# A minibinder against the UPF0102 protein DCR42_03315

The target is the UPF0102 protein DCR42_03315 from Flavobacteriia, possibly a single domain of it.

Target sequence: MAEHNLFGKEAEAKAKAYLLNKGYALLEQNYRAGRAEVDLLMQKKEKLICIEVKARSTDFFGTPQQFISSKKIKLLVEAVNHYLEENQMDLEVRFDVIAITIQGQNWKLKHLKNAFYAWE

The starting design was a 92-residue minibinder: SDPEIRRIVFRILENLLEQVRDQLRRRFGLRVDIDRLERTLGFRFFWKIFDAIAEGRRSVRVRFYFAGRHFELEIYVYGPNDVRVRLRERRR

A model of the two together, with the target as the first chain:
């Protein structure tokens, strides 16, 4: 259903707006390299920030960072490597999760910095 | 995945980064401390080395951009404590 796509797109838009307001610069949105897609690639100071956006309703439980498998992490690392080489960057990399929980009409956003390491 | 393989890869990565740092300094005049090298490049090598070990391959090639230059690193793995590298600059 297109509704699930719209929900995810709204979550990404909120995450993007939040990060921009916090001084992050947008480099790429929905960046694709090989079999991986990175929701947001941002830069703050001398760091490349790889953002995974997770959204769910208040009817679901668990921490958002627990949904990121080693297989997904490996794919994100591959995409980030490709981006850095393609764009001639040698920045340090940080992997974050932005977790968005919807409670009725309200959106709650939690920014989990250093949510996982490249080798997890 | 396999915690034992991960520990082996971490040991290989430590040796590898020291060799890369040394070659960057000696051959290309680039002074980089090991901690910064780990933070900028270490993550790029981990899964490639992991896959090589899991697939029984002895070598891996990684391309990266660093300090204004394009490099290619060939990594030869003979054992957890026997890693050799060949670093060369590429035109790209």
């Amino acid at each position: 259903m297109a509704e699930h796509n719209l929900f995810g797109k709204e979550a990404e838009a909120k995450a993007k707006a939040y990060l921009l307001n916090k001084g992050y610069a947008l480099l790429e949105q929905n960046y694709r390299a090989g079999r991986a897609e990175v929701d947001l690639l941002m830069q703050k100071k001398e760091k490349l920030i790889c953002i995974e956006v997770k959204a769910r309703s208040t009817d679901f439980f668990g921490t958002p960072q627990q949904f990121i498998s080693s297989k997904k992490i490996k794919l994100l690392v591959e995409a980030v490597n490709h981006y850095l080489e393609e764009n001639q960057m040698d920045l340090e990399v940080r992997f974050d999760v932005i977790a968005i929980t919807i409670q009725g009409q309200n959106w709650k956003l939690k920014h989990l910095k250093n949510a996982f390491y490249a080798w997890e | 995945s396999d915690p034992e393989i991960r520990r082996i890869v971490f040991r290989i990565l430590e040796n590898l980064l020291e060799q890369v740092r040394d070659q960057l300094r000696r051959r290309f005049g680039l002074r980089v401390d090991i901690d910064r090298l780990e933070r900028t490049l270490g993550f790029r090598f981990f899964w490639k080395i992991f896959d090589a070990i899991a697939e029984g391959r002895r070598s891996v090639r990684v391309r990266f951009y660093f300090a204004g230059r394009h490099f290619e690193l060939e990594i030869y793995v003979y054992g957890p404590n026997d890693v050799r590298v060949r670093l060369r600059e590429r035109r790209r």

All structures and binding effects described here came from computation, not experiment.

The binder's second helix lay across a largely nonpolar target surface, with Phe43 and Trp47 in the middle and salt bridges from Arg39 and Asp51 on either side. Binder Arg6, Phe10 and Phe46 met the target's Trp119, while binder residues 65 to 67 and His70 ran beside the target loop from Gln88 to Asp90. Each new design was made from the best design so far and compared with it.

## The second helix and the binder's edges

The first design put tryptophan in place of Thr40, which lay against target Glu92, and arginine in place of Trp47. That tryptophan had touched target Lys74, Val77 and Trp119 and hydrogen-bonded to the backbone of Ala118. The pair appeared highly detrimental to predicted binding, and no reliable binding arrangement emerged. Crowding at position 40 or a charge replacing the ring at 47 could have been responsible.

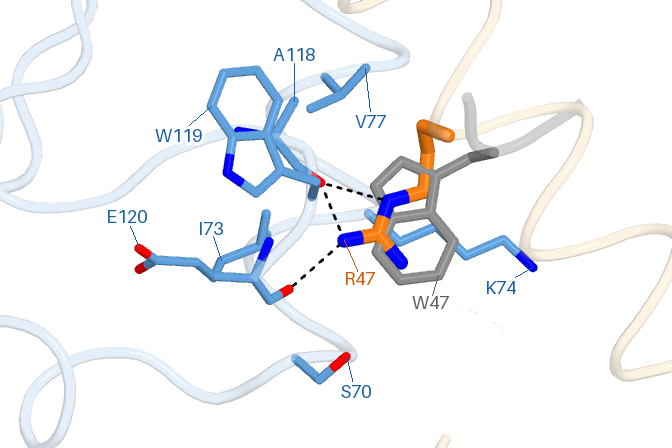
Arginine in place of Trp47 near target Lys74, Val77 and Trp119, with the old side chain gray, the new one orange and target residues blue. The close-ups each come from a single predicted structure, whose polar contacts are dashed; the description keeps to bonds found in a majority of the models.

Next came proline in place of Arg63, a first-strand residue that only grazed target Glu85. Following this replacement, the binder was predicted to bind more weakly. Proline also grazed Glu85. Elsewhere, binder Glu38 reached target Trp119 and binder Arg39 formed a backbone hydrogen bond with target Val93, while binder Arg44 left target Leu84. These mixed shifts did not clearly explain the decline.

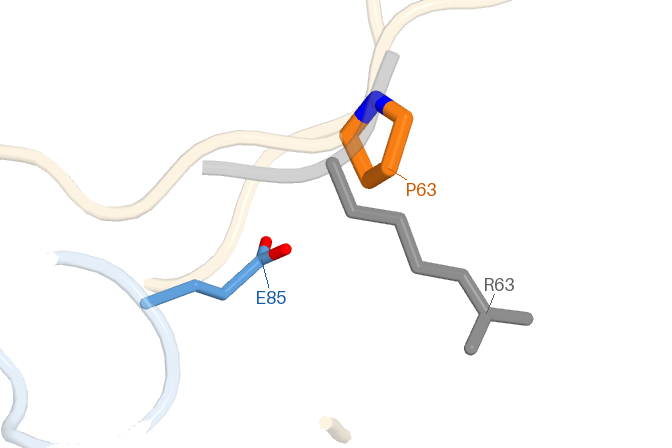
Proline in place of Arg63, beside target Glu85.

Isoleucine was then tried in place of the binder's terminal Arg92, which had no lasting contact with the target. The prediction marked this as probably a neutral change. Isoleucine stayed clear of the target too, which presumably explained the indifference.

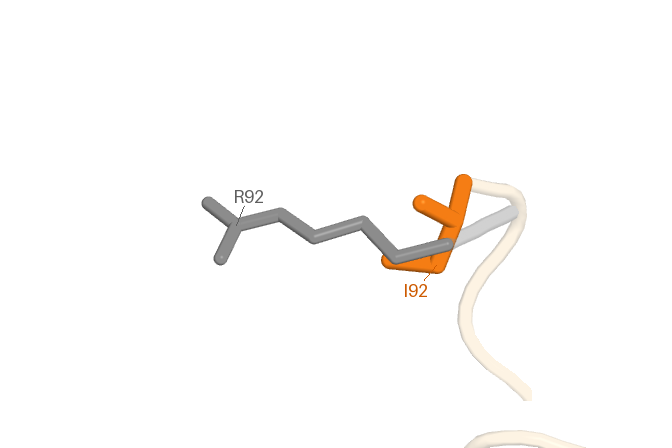
Isoleucine in place of Arg92, with no target residue close enough to draw.

## The middle of the interface

Aspartate in place of Phe43 removed a ring that sat against target Val77, Val80, Leu84, Val93 and Ala118. It appeared severely detrimental to predicted binding. The complex could not be modelled with confidence, plausibly because a carboxylate gives up water at great cost and finds little compensation among nonpolar side chains.

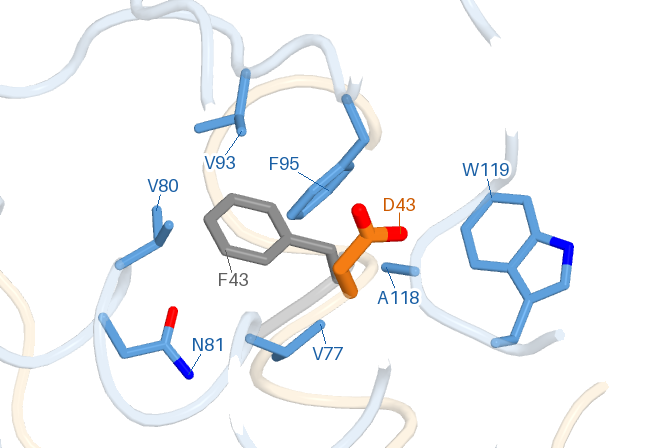
Aspartate in place of Phe43, laid onto the earlier pose near target Val77, Val80 and Val93.

With histidine in place of the same Phe43, the binder was predicted to bind about as strongly as before. Histidine kept the contact with target Val93 and hydrogen-bonded to Asn81. Binder Arg39 gained a backbone hydrogen bond to target Val93, and binder Arg44 lost target Leu84. The new bonds may have offset the reduced packing, suggesting that the site tolerated a polar ring. Phenylalanine was retained.

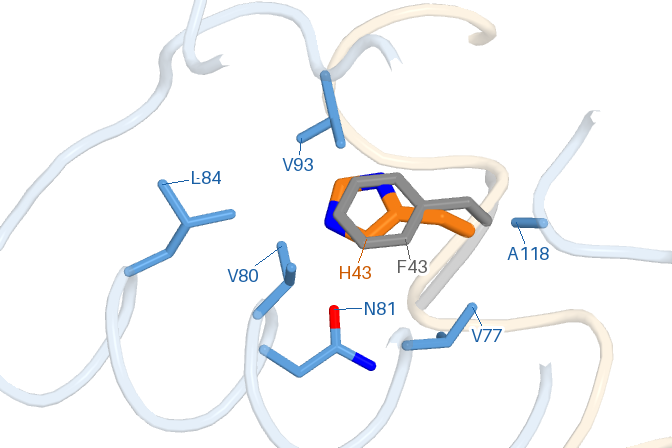
Histidine in place of Phe43, near target Asn81 and Val93.

## The first strand, its loop and the neighbouring helix

Isoleucine in place of Phe64 altered a strand residue that just brushed target Glu85. This was computed to be a roughly neutral change. Isoleucine made no persistent target contact, so the ring had probably contributed little.

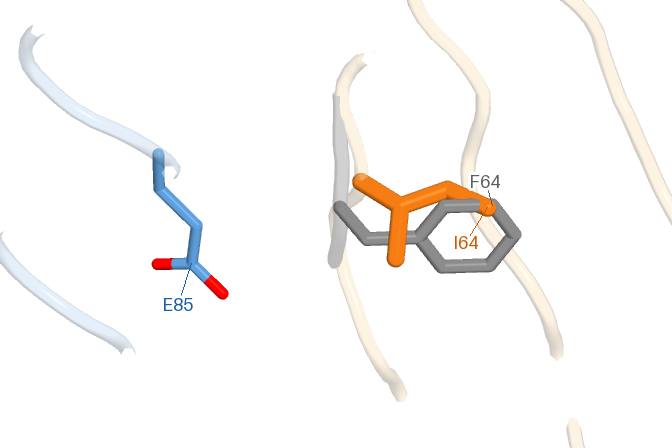
Isoleucine in place of Phe64, near target Glu85.

The next design combined aspartate in place of Trp47, the ring against target Lys74, Val77 and Trp119, with glycine in place of Phe66, which rested on target Asp90. Together they appeared highly detrimental to predicted binding, and the binder found no dependable position. Both replacements removed a large ring, and glycine may also have loosened the strand, so neither could be singled out.

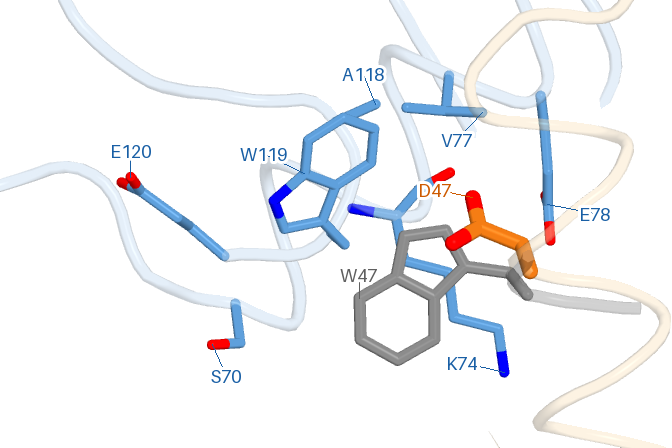
Aspartate in place of Trp47, laid onto the earlier pose near target Lys74, Val77 and Trp119.

Glutamate went in place of Ala67, a loop residue whose backbone hydrogen-bonded to target Asp90. Following this replacement, the binder was predicted to bind more strongly, and Glu67 was carried forward. The backbone bond persisted, but the new carboxylate sat near the like charge of Asp90. That would ordinarily be unfavorable, so the contacts did not explain the gain.

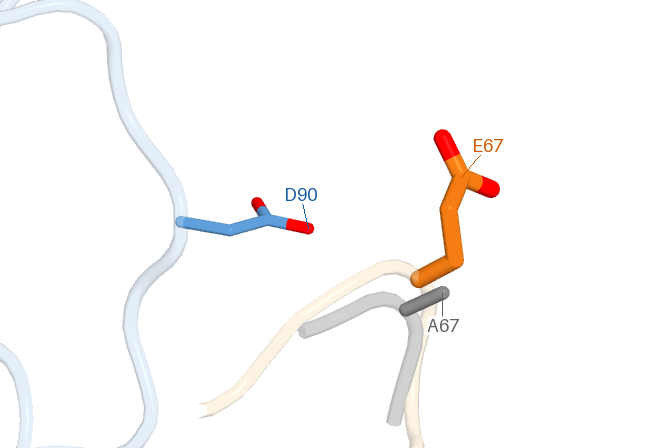
Glutamate in place of Ala67, beside target Asp90.

Tyrosine in place of Phe46, which touched target Trp119, was paired with aspartate in place of Tyr65, which lay on target Gln88 and Met89. The prediction indicated a much worse binder, with no trustworthy placement on the target. Adding a hydroxyl was the milder chemical change, but this design could not separate the two effects.

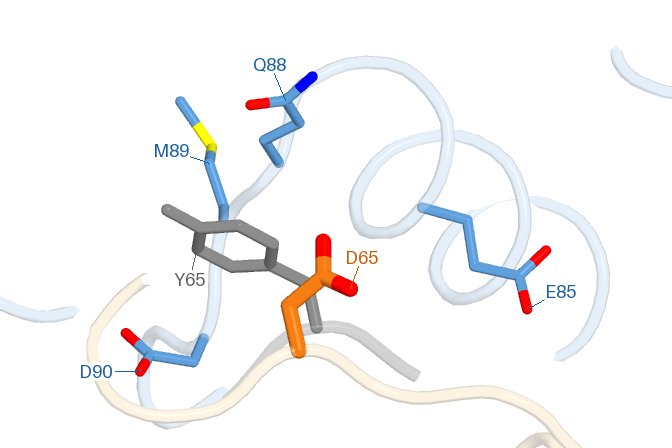
Aspartate in place of Tyr65, laid onto the earlier pose near target Gln88, Met89 and Asp90.

Another design had glycine in place of Thr40, against target Glu92, and glutamine in place of Arg63, at the fringe of target Glu85. The combination appeared strongly detrimental to predicted binding. Glycine only skimmed target Leu91 and Glu92, and glutamine remained marginal to Glu85. Binder Arg44 gained hydrogen bonds to target Asn81 and a salt bridge with Glu85, while binder Tyr65 lost target Met89. Lost packing or a helix loosened by glycine may have outweighed the new bonds.

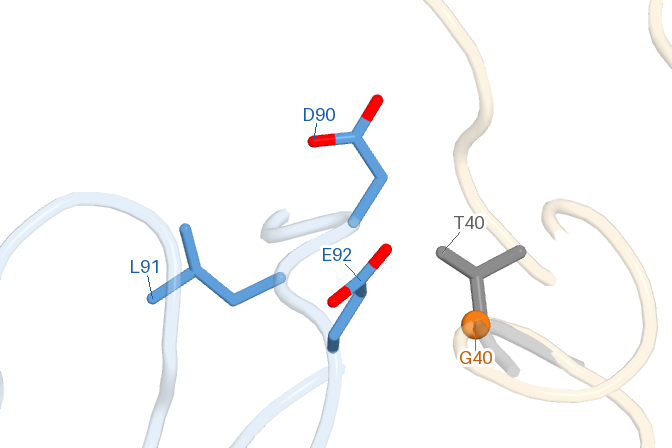
Glycine in place of Thr40, near target Leu91 and Glu92.

Asparagine in place of Arg39, the salt-bridge partner of target Glu92, came with histidine in place of Arg44, which had lain along target Asn81 and Leu84. Following these replacements, the binder was predicted to bind far more weakly, and its placement became uncertain. Losing two long, positive side chains beside an acidic surface was a plausible cause, though their shares were unknown.

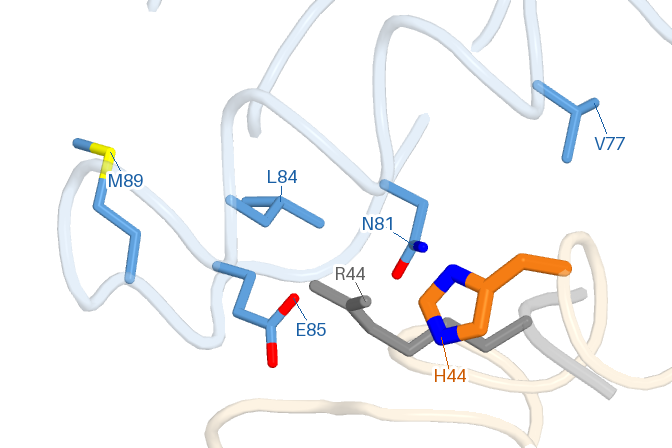
Histidine in place of Arg44, near target Asn81, Leu84 and Glu85.

Aspartate in place of Tyr65 was then tested alone, removing the ring from target Gln88 and Met89. It gave what was probably a much worse binder, again without a convincing modelled complex. Lost packing and a new charge near target Glu85 and Asp90 may both have mattered. This replacement was enough to account for the earlier paired result, leaving tyrosine at 46 unjudged.

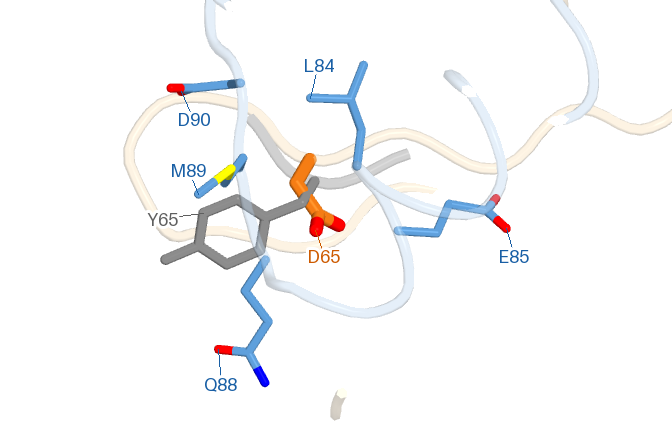
Aspartate alone in place of Tyr65, laid onto the earlier pose near target Glu85, Gln88, Met89 and Asp90.

Phenylalanine in place of the same Tyr65 was combined with glutamate in place of Arg26, a first-helix residue without regular target contact. The pair appeared inconsequential for predicted binding and was not kept. Glu26 stayed out of the interface, and Phe65 still covered target Gln88 and Met89, suggesting that the ring mattered more than its hydroxyl.

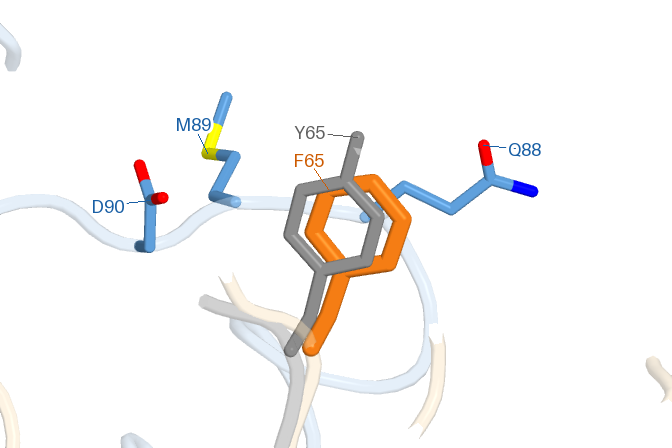
Phenylalanine in place of Tyr65, beside target Gln88 and Met89.

## Around the target's Trp119 and Asp90

Tyrosine was put in place of Gly42, a second-helix position with no sustained target contact. Following this replacement, the binder was predicted to bind more strongly, and Tyr42 joined Glu67 in the best design so far. The new ring settled against target Trp119. Binder Tyr65 also gained a backbone hydrogen bond to target Glu85, while binder Arg44 lost its packing on target Asn81. Covering more of the tryptophan probably helped, and replacing glycine may have steadied the helix.

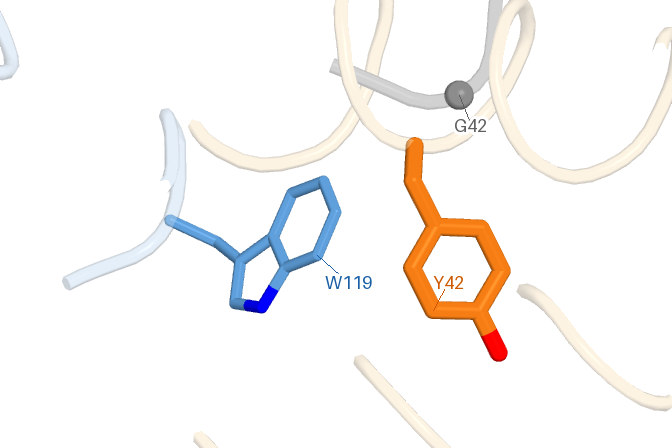
Tyrosine in place of Gly42, beside target Trp119.

Leucine went in place of Phe66, which by then made only glancing contact with target Asp90. The computed verdict was a much worse binder. Yet leucine made fuller contact with Asp90, and binder Arg44 regained target Asn81. The contacts therefore offered no explanation; the ring may have supported the binder's own fold.

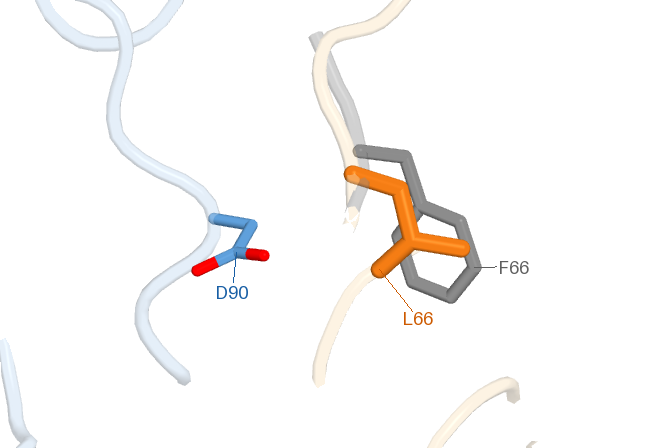
Leucine in place of Phe66, beside target Asp90.

Asparagine in place of Tyr65 changed the residue that lay on target Gln88 and Met89 and made a backbone hydrogen bond to Glu85. It appeared detrimental to predicted binding. Asparagine gave up those contacts and leaned on target Asp90. Binder Arg36 gained a salt bridge with target Glu92 as binder Arg39 lost its packing there, and binder Gly68 formed a backbone hydrogen bond to Asp90. Even with Glu67 no longer close to that like charge, the gains seemingly could not replace the ring.

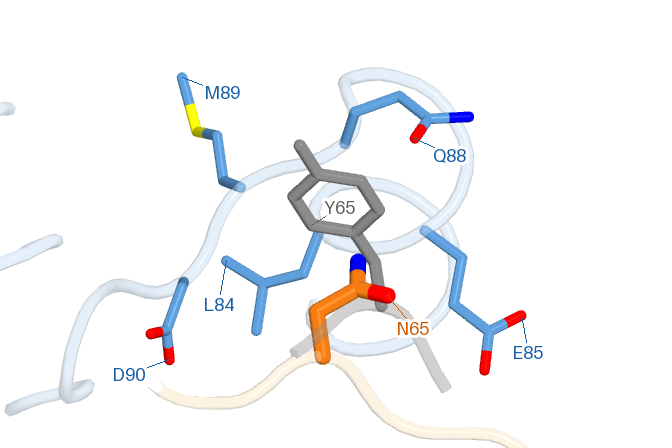
Asparagine in place of Tyr65, near target Gln88, Met89 and Asp90.

## Along the second helix and at the strand's edge

Leucine in place of Phe43, then touching target Val77, Val80, Asn81, Val93, Phe95 and Ala118, was paired with proline in place of Arg63, still peripheral to target Glu85. Following these replacements, the binder was predicted to bind more strongly, and both were kept. Leu43 nestled against target Val93 and Phe95 and made a backbone hydrogen bond to Asn81. Proline scarcely met Glu85, and binder Arg44 lost target Leu84. Leucine may have fitted the site better, since proline alone had been unfavorable. However, that test used an earlier design and leucine was never isolated, so the gain belonged to the pair.

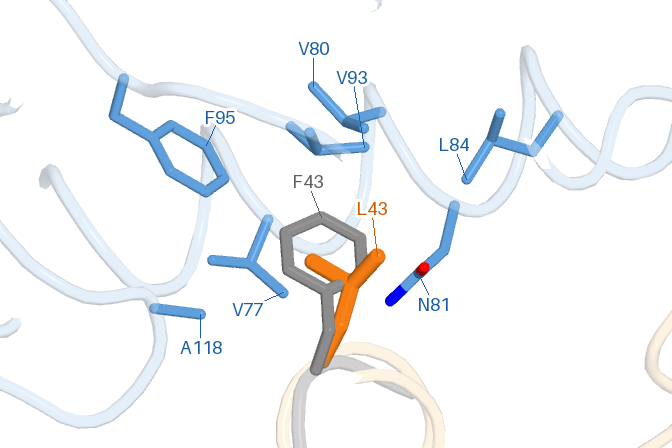
Leucine in place of Phe43, near target Asn81, Val93 and Phe95.

Arginine in place of Glu38 reversed the charge of a second-helix residue with no consistent target contact. This was predicted to be a roughly neutral change and was not kept. Binder Tyr65 picked up contact with target Asp90, but the arginine found no lasting partner, which probably explained why its charge mattered little.

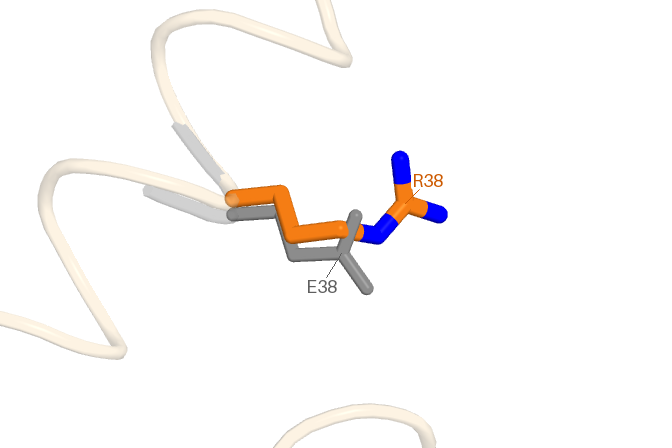
Arginine in place of Glu38, with no target residue close enough to draw.

## The whole interface

The best design overall carried Tyr42, Leu43, Pro63 and Glu67. Its interface was modelled with confidence, and it was predicted to bind far better than the starting design.

Final sequence: SDPEIRRIVFRILENLLEQVRDQLRRRFGLRVDIDRLERTLYLRFFWKIFDAIAEGRRSVRVPFYFEGRHFELEIYVYGPNDVRVRLRERRR

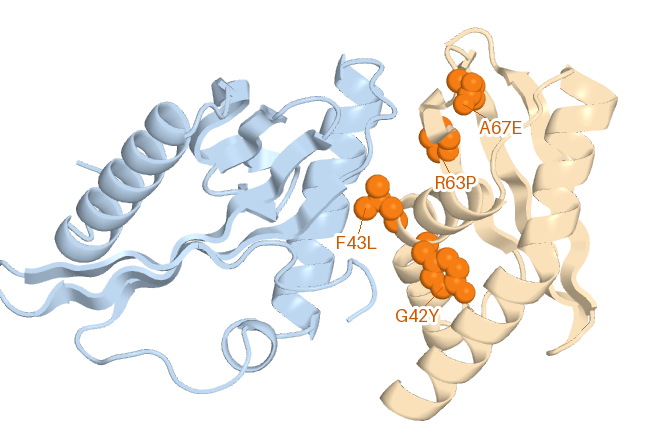
The final complex, with the target pale blue, the binder pale orange and side chains that differ from the start as orange spheres.

The predictions favored aromatic cover for target Trp119, supplied by binder Phe10, Tyr42, Phe46 and Trp47, though only Tyr42 was tested alone. Binder position 43, facing target Val93 and Phe95, suited an uncharged side chain with some bulk: phenylalanine, histidine or, together with Pro63, leucine. Position 65 favored an aromatic ring over target Gln88 and Met89, and position 66 preferred phenylalanine to leucine. Glutamate was preferred to alanine at 67, for unclear reasons.

Around this core, the final model paired binder Arg36, Arg39 and Arg44 with target Asp90, Glu92 and Glu85, respectively, and binder Asp51 with target Lys74. The predictions argued against aspartate at 43 and short polar side chains at 65. On the weaker evidence of paired replacements, they also discouraged a charge in place of Trp47, tryptophan or glycine at 40, and losing Arg39 and Arg44 together.